# Reading a nanobody interface on thiamine-phosphate synthase

The starting design is a 123-residue nanobody (VHH) that sits across several helices and loops of thiamine-phosphate synthase, mainly through CDR2 and CDR3. All structures and mutation effects here come from computation, not from experiment.

Target sequence: MREKLNLSLYLVTDRTNVADEEKFLTKIEEAIKGGVTLVQLREKNISTKEYIDLAKKVKIICDQFDVPLLIDDRIDVCLASDCAGVHLGDEDMEIKDARRILGDDYIIGATAKSVDRAIQCEKEGADYLGVGAIYPTKTHVKTKITSVDTLRDINNSISIKTVAIGGLNEDNMDVLKSSGASGIAVVRALMNDDNPQEKAHRLLEKSKQILELR

Starting nanobody: QLQLVESGGGLVQPGGSLRLSCEASGFTISDYSSGWYRQAPGKQRELVAFINRRGRRSYADSVKGRFTISRDNAKNTVYLQMNSLRPEDTAIYYCAKPGEILSGGSRYRDLYWGKGTPVTVSS

A model of the two together, with the target as the first chain:
């Protein structure tokens, strides 16, 4: 593992309700200043060239604050933009194949919704797991809901870290107490907020409190 | 006891060269990304050149091909070699690294800045 992971507050980006690229980049920077510790750039409907160009711009911001930038799905985009790694869902490249391609210096995160999948992800070389959706979310309308009990069971079955994701906000994350998660991931709680710097601060403080981080 | 100390600024004619140094003390410079920024009178501070922890470099369009950032880990120092200087390069140049969410009362992460070194390019 090339970099020490801090999962305390993990931003997954979404451009759906952001007016333009300048505002998109500004929201990411403000969120980082507020306390985001890890960023995933998530784009589904753009060309490879556009994704690489955007990744390079986001990476400049992340690098200034020593925040790792991960790429959703696309190993080639990650390599071409020299990002820190990737996050892989169930229908993306198999984790063992991604590890073979990237080697040991890149971060590989994976989605897990069951204990059996979590154990397999760790075995294949994942560095962390995203476990969710904890609550219904508009980002992934058809996503399977994953209970906090399942999150706890996952953490008891593996040694790599987890991050809880899906519909989380400062008002509903108390259920994560004693879950074993090392942080939370959010999308719209930050990307749709008019003051992402202050919102990130509140989310980070709540995450640290509830999950007893540090 | 953390410090970033810039040096090497001064007065130079157009077309000239300067080498700026940013010496770090109290921490290991290679553990962090580092950047050179500049602020001209009446303008906002802007990123000029950047080097990440892996040693990858990037530059503002206005200085590409003329400026080179480098890092000497043994000397705990980041450099900015400035060639083919132009009057519009006149500014105070600052070195920076990521700060911590702080001791000292800050609620937000910000950059840790040196005091700056002035560069004047005039004929």
């Amino acid at each position: 593992m090339r970099e020490k992971l801090n999962l305390s507050l993990y931003l997954v980006t979404d451009r759906t309700n952001v007016a333009d690229e300048e505002k998109f980049l500004t929201k990411i920077e403000e969120a980082i200043k507020g306390g985001v510790t890890l960023v995933q750039l998530r784009e589904k409907n753009i060309s490879t060239k556009e994704y690489i160009d955007l990744a390079k711009k986001v990476k400049i911001i992340c690098d200034q604050f020593d925040v790792p930038l991960l790429i959703d799905d696309r190993i080639d985009v990650c390599l071409a933009s020299d990002c820190a790694g990737v996050h892989l869902g169930d229908e993306d490249m198999e984790i063992k194949d991604a590890r073979r391609i990237l080697g040991d210096d890149y971060i590989i995160g994976a989605t897990a919704k069951s204990v059996d999948r979590a154990i397999q992800c760790e075995k294949e070389g994942a560095d962390y797991l995203g476990v969710g959706a904890i609550y219904p979310t508009k980002t992934h309308v058809k996503t399977k809901i994953t209970s906090v009990d399942t999150l706890r069971d996952i953490n008891n079955s593996i040694s790599i870290k987890t991050v809880a994701i899906g519909g989380l906000n400062e008002d509903n994350m108390d259920v994560l107490k004693s879950s074993g998660a090392s942080g939370i991931a959010v999308v719209r709680a930050l990307m749709n907020d008019d003051n992402p710097q202050e919102k990130a601060h509140r989310l980070l403080e709540k995450s640290k409190q509830i999950l007893e981080l540090r | 006891q953390l410090q970033l100390v810039e040096s090497g600024g001064g007065l130079v004619q157009p077309g000239g060269s300067l080498r700026l140094s940013c010496e770090a003390s109290g921490f290991t410079i290679s553990d962090y990304s580092s950047g050179w920024y500049r602020q001209a009178p009446g303008k906002q501070r802007e990123l000029v050149a950047f080097i990440n922890r892996r040693g990858r470099r990037s530059y503002a369009d206005s200085v590409k091909g003329r400026f080179t950032i480098s890092r000497d880990n043994a000397k705990n120092t980041v450099y900015l070699q400035m060639n083919s200087l132009r009057p519009e390069d006149t500014a105070i140049y600052y070195c920076a690294k990521p700060g911590e969410i702080l001791s000292g009362g800050s609620r937000y992460r910000d950059l840790y800045w040196g005091k700056g070194t002035p560069v004047t390019v005039s004929s």

Residues are numbered sequentially along each chain, not by an antibody scheme. Binder S33, Y37, F50, R53, P98 and L111 gather around the target stretch from D63 to D66. Binder R109 reaches target I32, K33 and V36, while binder R107 and Y108 meet the target helix bearing E198 and H201. Each design makes one mutation in the reference, meaning the best design so far, and is compared with it.

## 1. D31Y

What does tyrosine do at CDR1 position 31, where aspartate only grazes target D66?

The design scores level with the reference, which stays. The tyrosine finds no lasting partner, suggesting that this position contributes little.

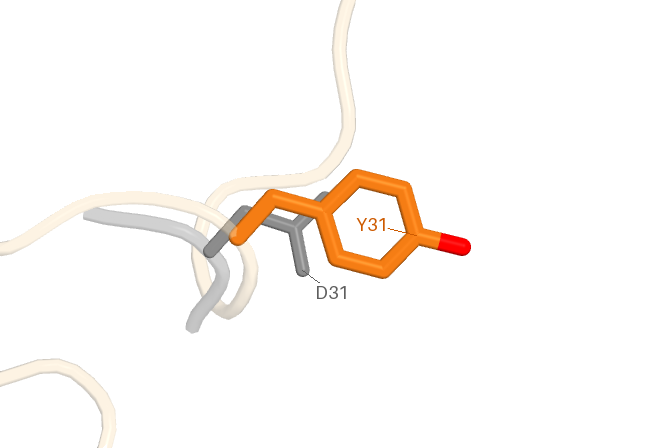
D31Y, with no target residue near enough to draw; close-ups show the old side chain in gray, the new one in orange and target residues in blue. These views use one predicted model apiece and draw its polar contacts as dashes; a bond that most other predictions lack is treated as absent in the text.

## 2. L111V

Binder L111 in CDR3 rests against target F65, so what follows from shortening it to valine?

The mutation is computed to be neutral and is not kept. Valine touches target Q64 as well as F65, while binder R53 loses its packing against target D66. Either hydrophobic side chain seems adequate.

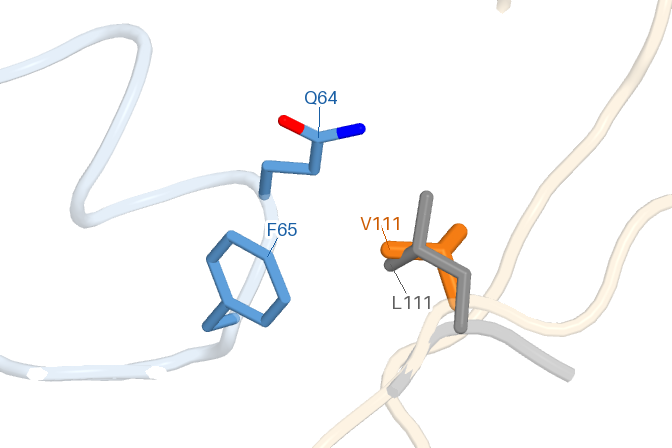
L111V beside target Q64 and F65.

## 3. P98V

How does valine fare in place of CDR3 P98, which lies against target F65 and D66?

It underperforms in silico. No reliable pose emerges, so contacts cannot explain the result. Proline restricts the backbone and may help shape the base of the loop.

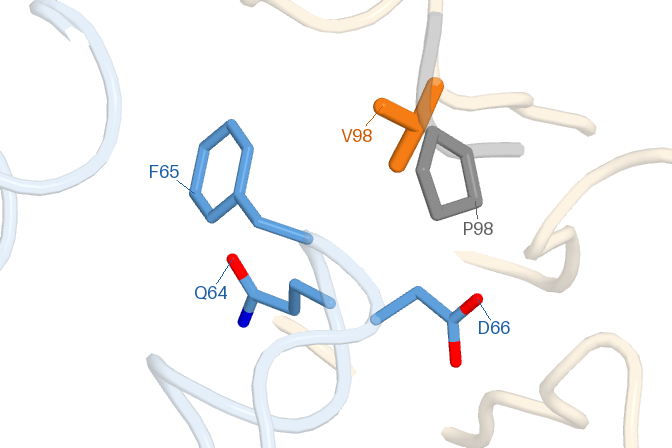
P98V with target Q64, F65 and D66.

## 4. S106R

CDR3 S106 has no steady hold on the target. What happens when it becomes arginine?

This design scores above the reference and replaces it. R106 forms a salt bridge with target E198 and leans on H201, while neighboring binder R107 gives up its own E198 bridge and its backbone hydrogen bond to H201. Elsewhere, binder D110 gains a salt bridge to target K33, binder L111 meets target Q64, and binder R53 loses packing against target D66. A long, positive side chain probably suits the acidic E198, though these wider shifts may also contribute.

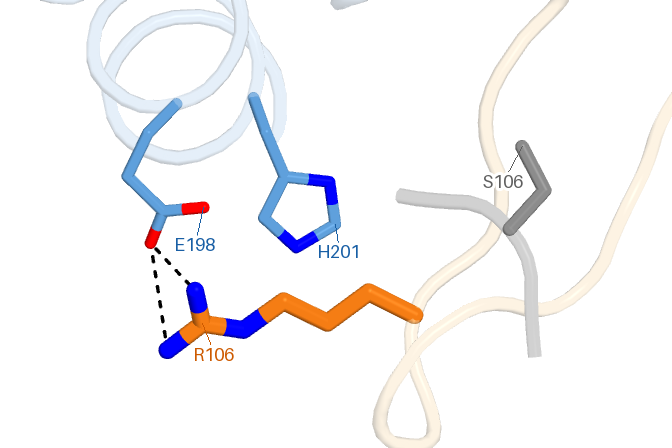
S106R with target E198 and H201, the old binder overlaid on the new pose.

## 5. R109N

CDR3 R109 hydrogen-bonds to the target backbone at I32, K33 and V36, and lies against K33, G35 and F65. What is the effect of asparagine here?

The mutation is predicted to destabilize the complex greatly, and the variant cannot be placed with confidence. Asparagine can donate hydrogen bonds too, but is probably too short to reach the backbone of target I32 and V36.

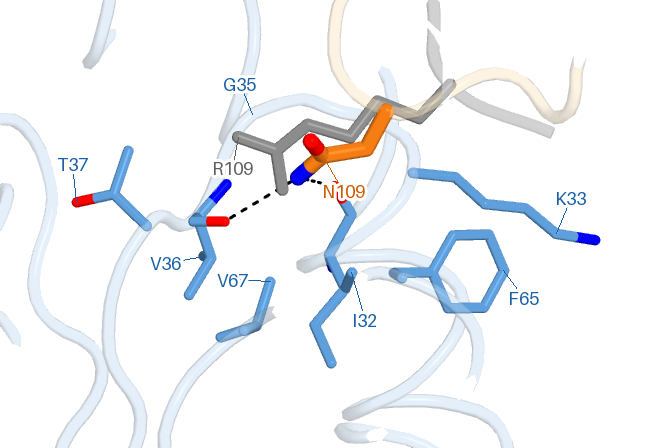
R109N among target I32, K33, G35, V36 and F65.

## 6. D110E

Does it matter if CDR3 D110, which forms a salt bridge with target K33, is lengthened to glutamate?

The prediction hardly moves, and the reference keeps aspartate. Glutamate preserves the bridge and adds packing against K33, while binder R109 picks up target I32. The ion pair appears to tolerate the extra length.

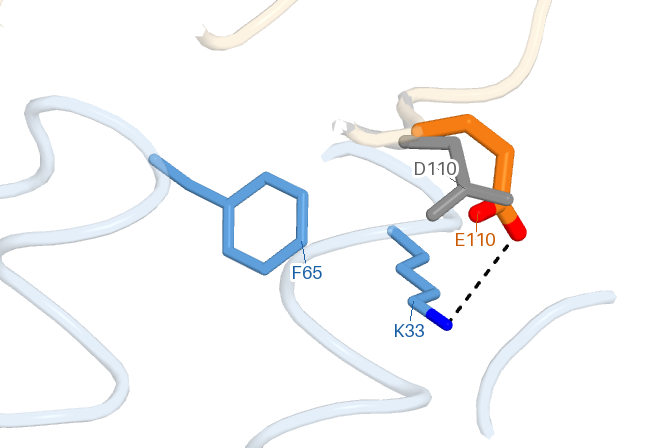
D110E near target K33 and F65.

## 7. F50K

What if lysine replaces CDR2 F50, whose ring covers target D63 and Q64?

The design scores far below the reference and yields no dependable pose. Although lysine could in principle pair with D63, a broad aromatic face seems to suit this helix surface better than a flexible, charged chain.

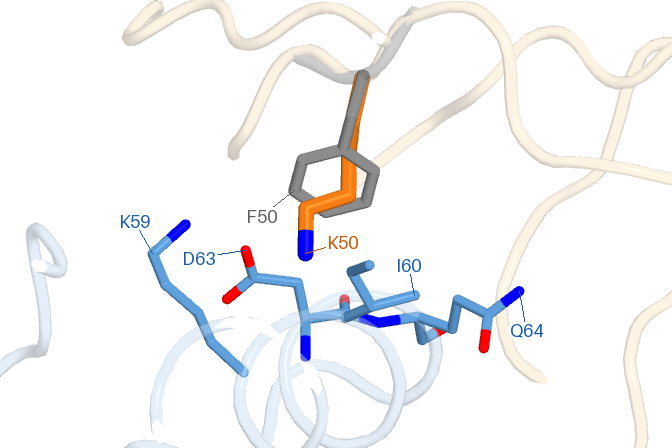
F50K with target K59, I60, D63 and Q64, the variant overlaid on the earlier design's pose.

## 8. S103I

CDR3 S103 makes no consistent target contact. How does isoleucine compare?

It outperforms the reference in silico, so S103I is carried forward with S106R. The isoleucine only brushes target Q197, too little contact to explain the gain.

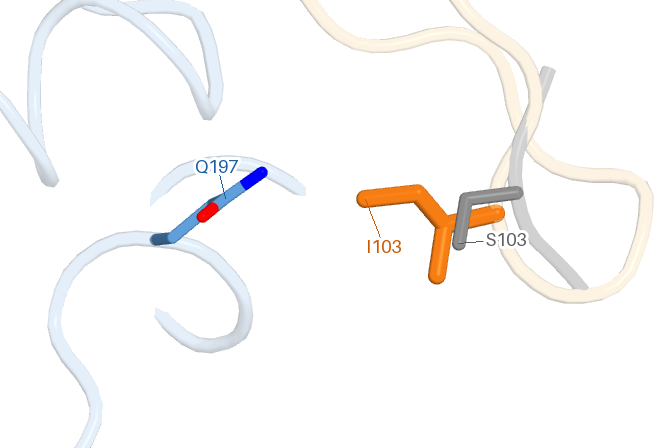
S103I next to target Q197.

## 9. S58T

What comes of adding a methyl group to CDR2 S58, which has no regular target partner, by making it threonine?

The mutation is computed to be favorable and joins the reference. T58 settles against target I60, as does binder F50. Binder P98 gains packing against target D66, while binder R109 loses target F65. The methyl plausibly completes a small hydrophobic cluster around I60.

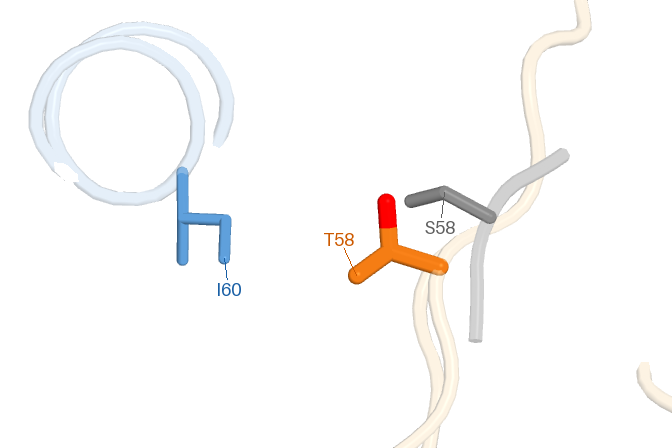
S58T alongside target I60.

## 10. Y108L

CDR3 Y108 lies on target Q197 and H201 and hydrogen-bonds to E198. How does leucine perform in its place?

It scores below the reference. Leucine still contacts Q197 and H201 but has no hydroxyl to offer E198, so the missing hydrogen bond is the likely cost.

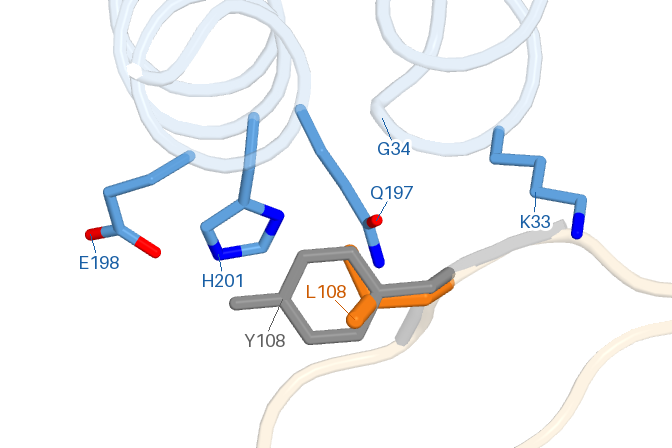
Y108L with target K33, G34, Q197, E198 and H201.

## 11. R54S

CDR2 R54 forms a salt bridge with target D82 and hydrogen-bonds to its backbone, but also sits near the like charge of target K59. What does a change to serine do?

It is predicted to destabilize the complex. Serine makes no lasting contact. Binder F50 and T58 lose target I60 and binder P98 loses target D66, although binder R109 and L111 gain packing. The hold on D82 apparently outweighs any repulsion from K59.

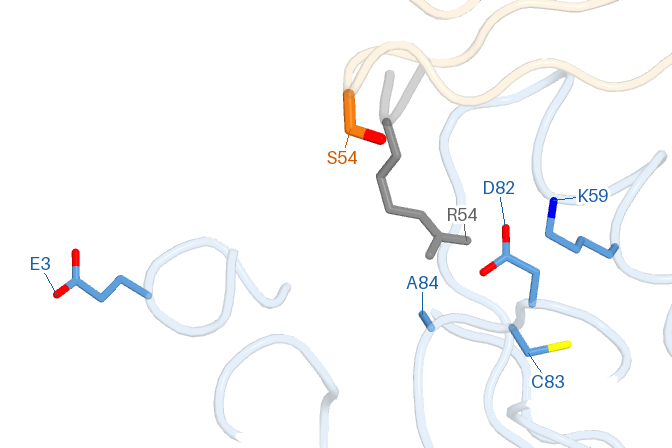
R54S with target E3, K59, D82, C83 and A84.

## 12. Y108R

And if binder Y108, with its packing against target Q197 and H201 and its hydrogen bond to E198, becomes arginine?

The design underperforms by a wide margin in silico. Arginine forms a salt bridge with E198 but loses the packing against Q197 and H201; binder R109 gains target I32 and F65. Since leucine keeps the Q197 and H201 contacts and suffers less, covering this helix seems to matter more than pairing charges here.

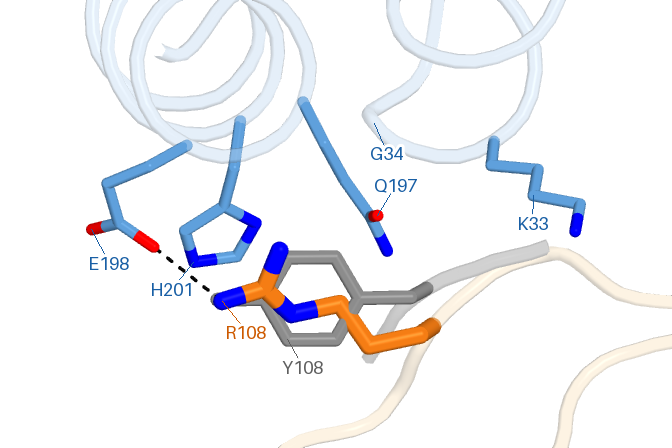
Y108R amid target K33, G34, Q197, E198 and H201.

## 13. P98S

How does the complex respond when binder P98, seated on target F65 and D66, becomes serine?

The change is computed to be strongly unfavorable. Serine merely skims target Q64. Binder S33 loses a hydrogen bond to target D66 and binder F50 loses target I60, while binder R109 adds packing. With valine also scoring lower, proline's rigidity and nonpolar ring may both count.

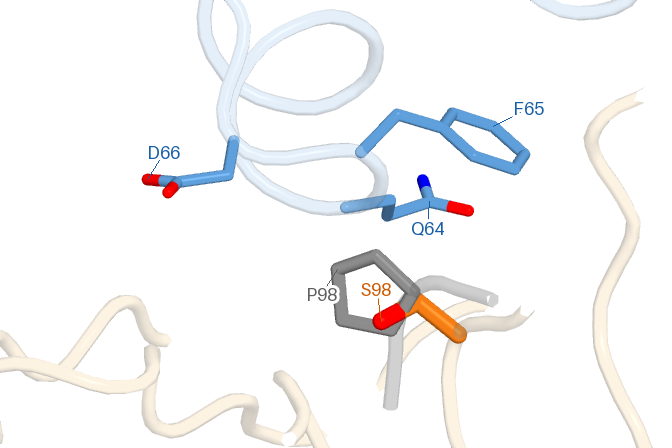
P98S near target Q64, F65 and D66.

## 14. D110W

What results from trading binder D110, the salt-bridge partner of target K33, for a bulky tryptophan?

This design scores far below the reference. The bridge disappears and the ring scarcely reaches target F65. Binder F50 loses target I60, and new packing by binder R54 and R109 does not compensate. Given that glutamate is tolerated, negative charge is probably what this position needs.

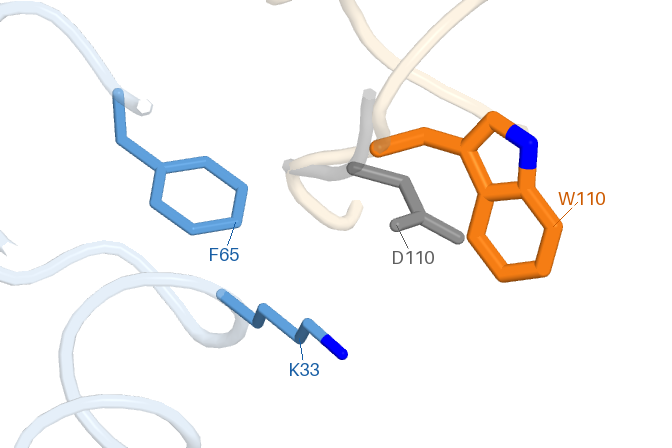
D110W beside target K33 and F65.

## 15. R54W

What does tryptophan do in place of binder R54, which pairs with target D82 close to K59?

It underperforms in silico. The ring rests on target M1 and P68 instead of engaging D82. Binder S33 and P98 each lose a contact with target D66, while binder R109 regains target F65. Both small and large replacements lose D82, pointing to that interaction as arginine's likely contribution.

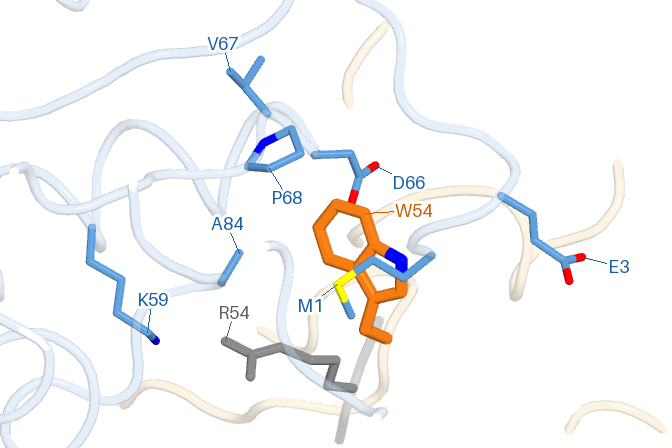
R54W with nearby target residues including M1, K59, D66 and P68.

## What the target wants from a binder

The best design is design 9, combining S106R+S103I+S58T. It scores far above the start, and its interface is predicted with confidence.

Final nanobody: QLQLVESGGGLVQPGGSLRLSCEASGFTISDYSSGWYRQAPGKQRELVAFINRRGRRTYADSVKGRFTISRDNAKNTVYLQMNSLRPEDTAIYYCAKPGEILIGGRRYRDLYWGKGTPVTVSS

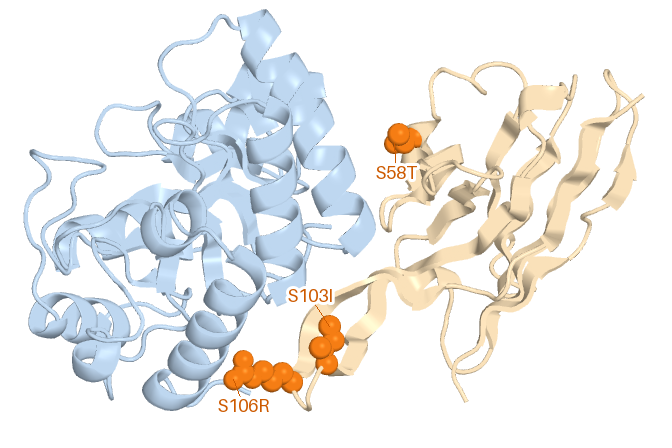
The whole final complex, with the target in pale blue, the binder in pale orange and side chains that differ from the start as orange spheres.

In CDR3, the predictions favor arginine at 106 and tyrosine at 108 against target E198 and H201, arginine at 109 reaching the target backbone, an acidic residue at 110 facing target K33, and proline at 98 over target F65 and D66. Isoleucine at 103 is also favored, for unclear reasons.

In CDR2, they favor phenylalanine at 50 and threonine at 58 around target I60, with arginine at 54 paired to target D82. Binder positions 31 and 111 tolerate the one substitution tried at each.

The predictions argue against shortening binder R109, replacing P98, exchanging the rings at 50 or 108 for positive side chains, or giving up the salt bridges at 54 and 110 for bulk.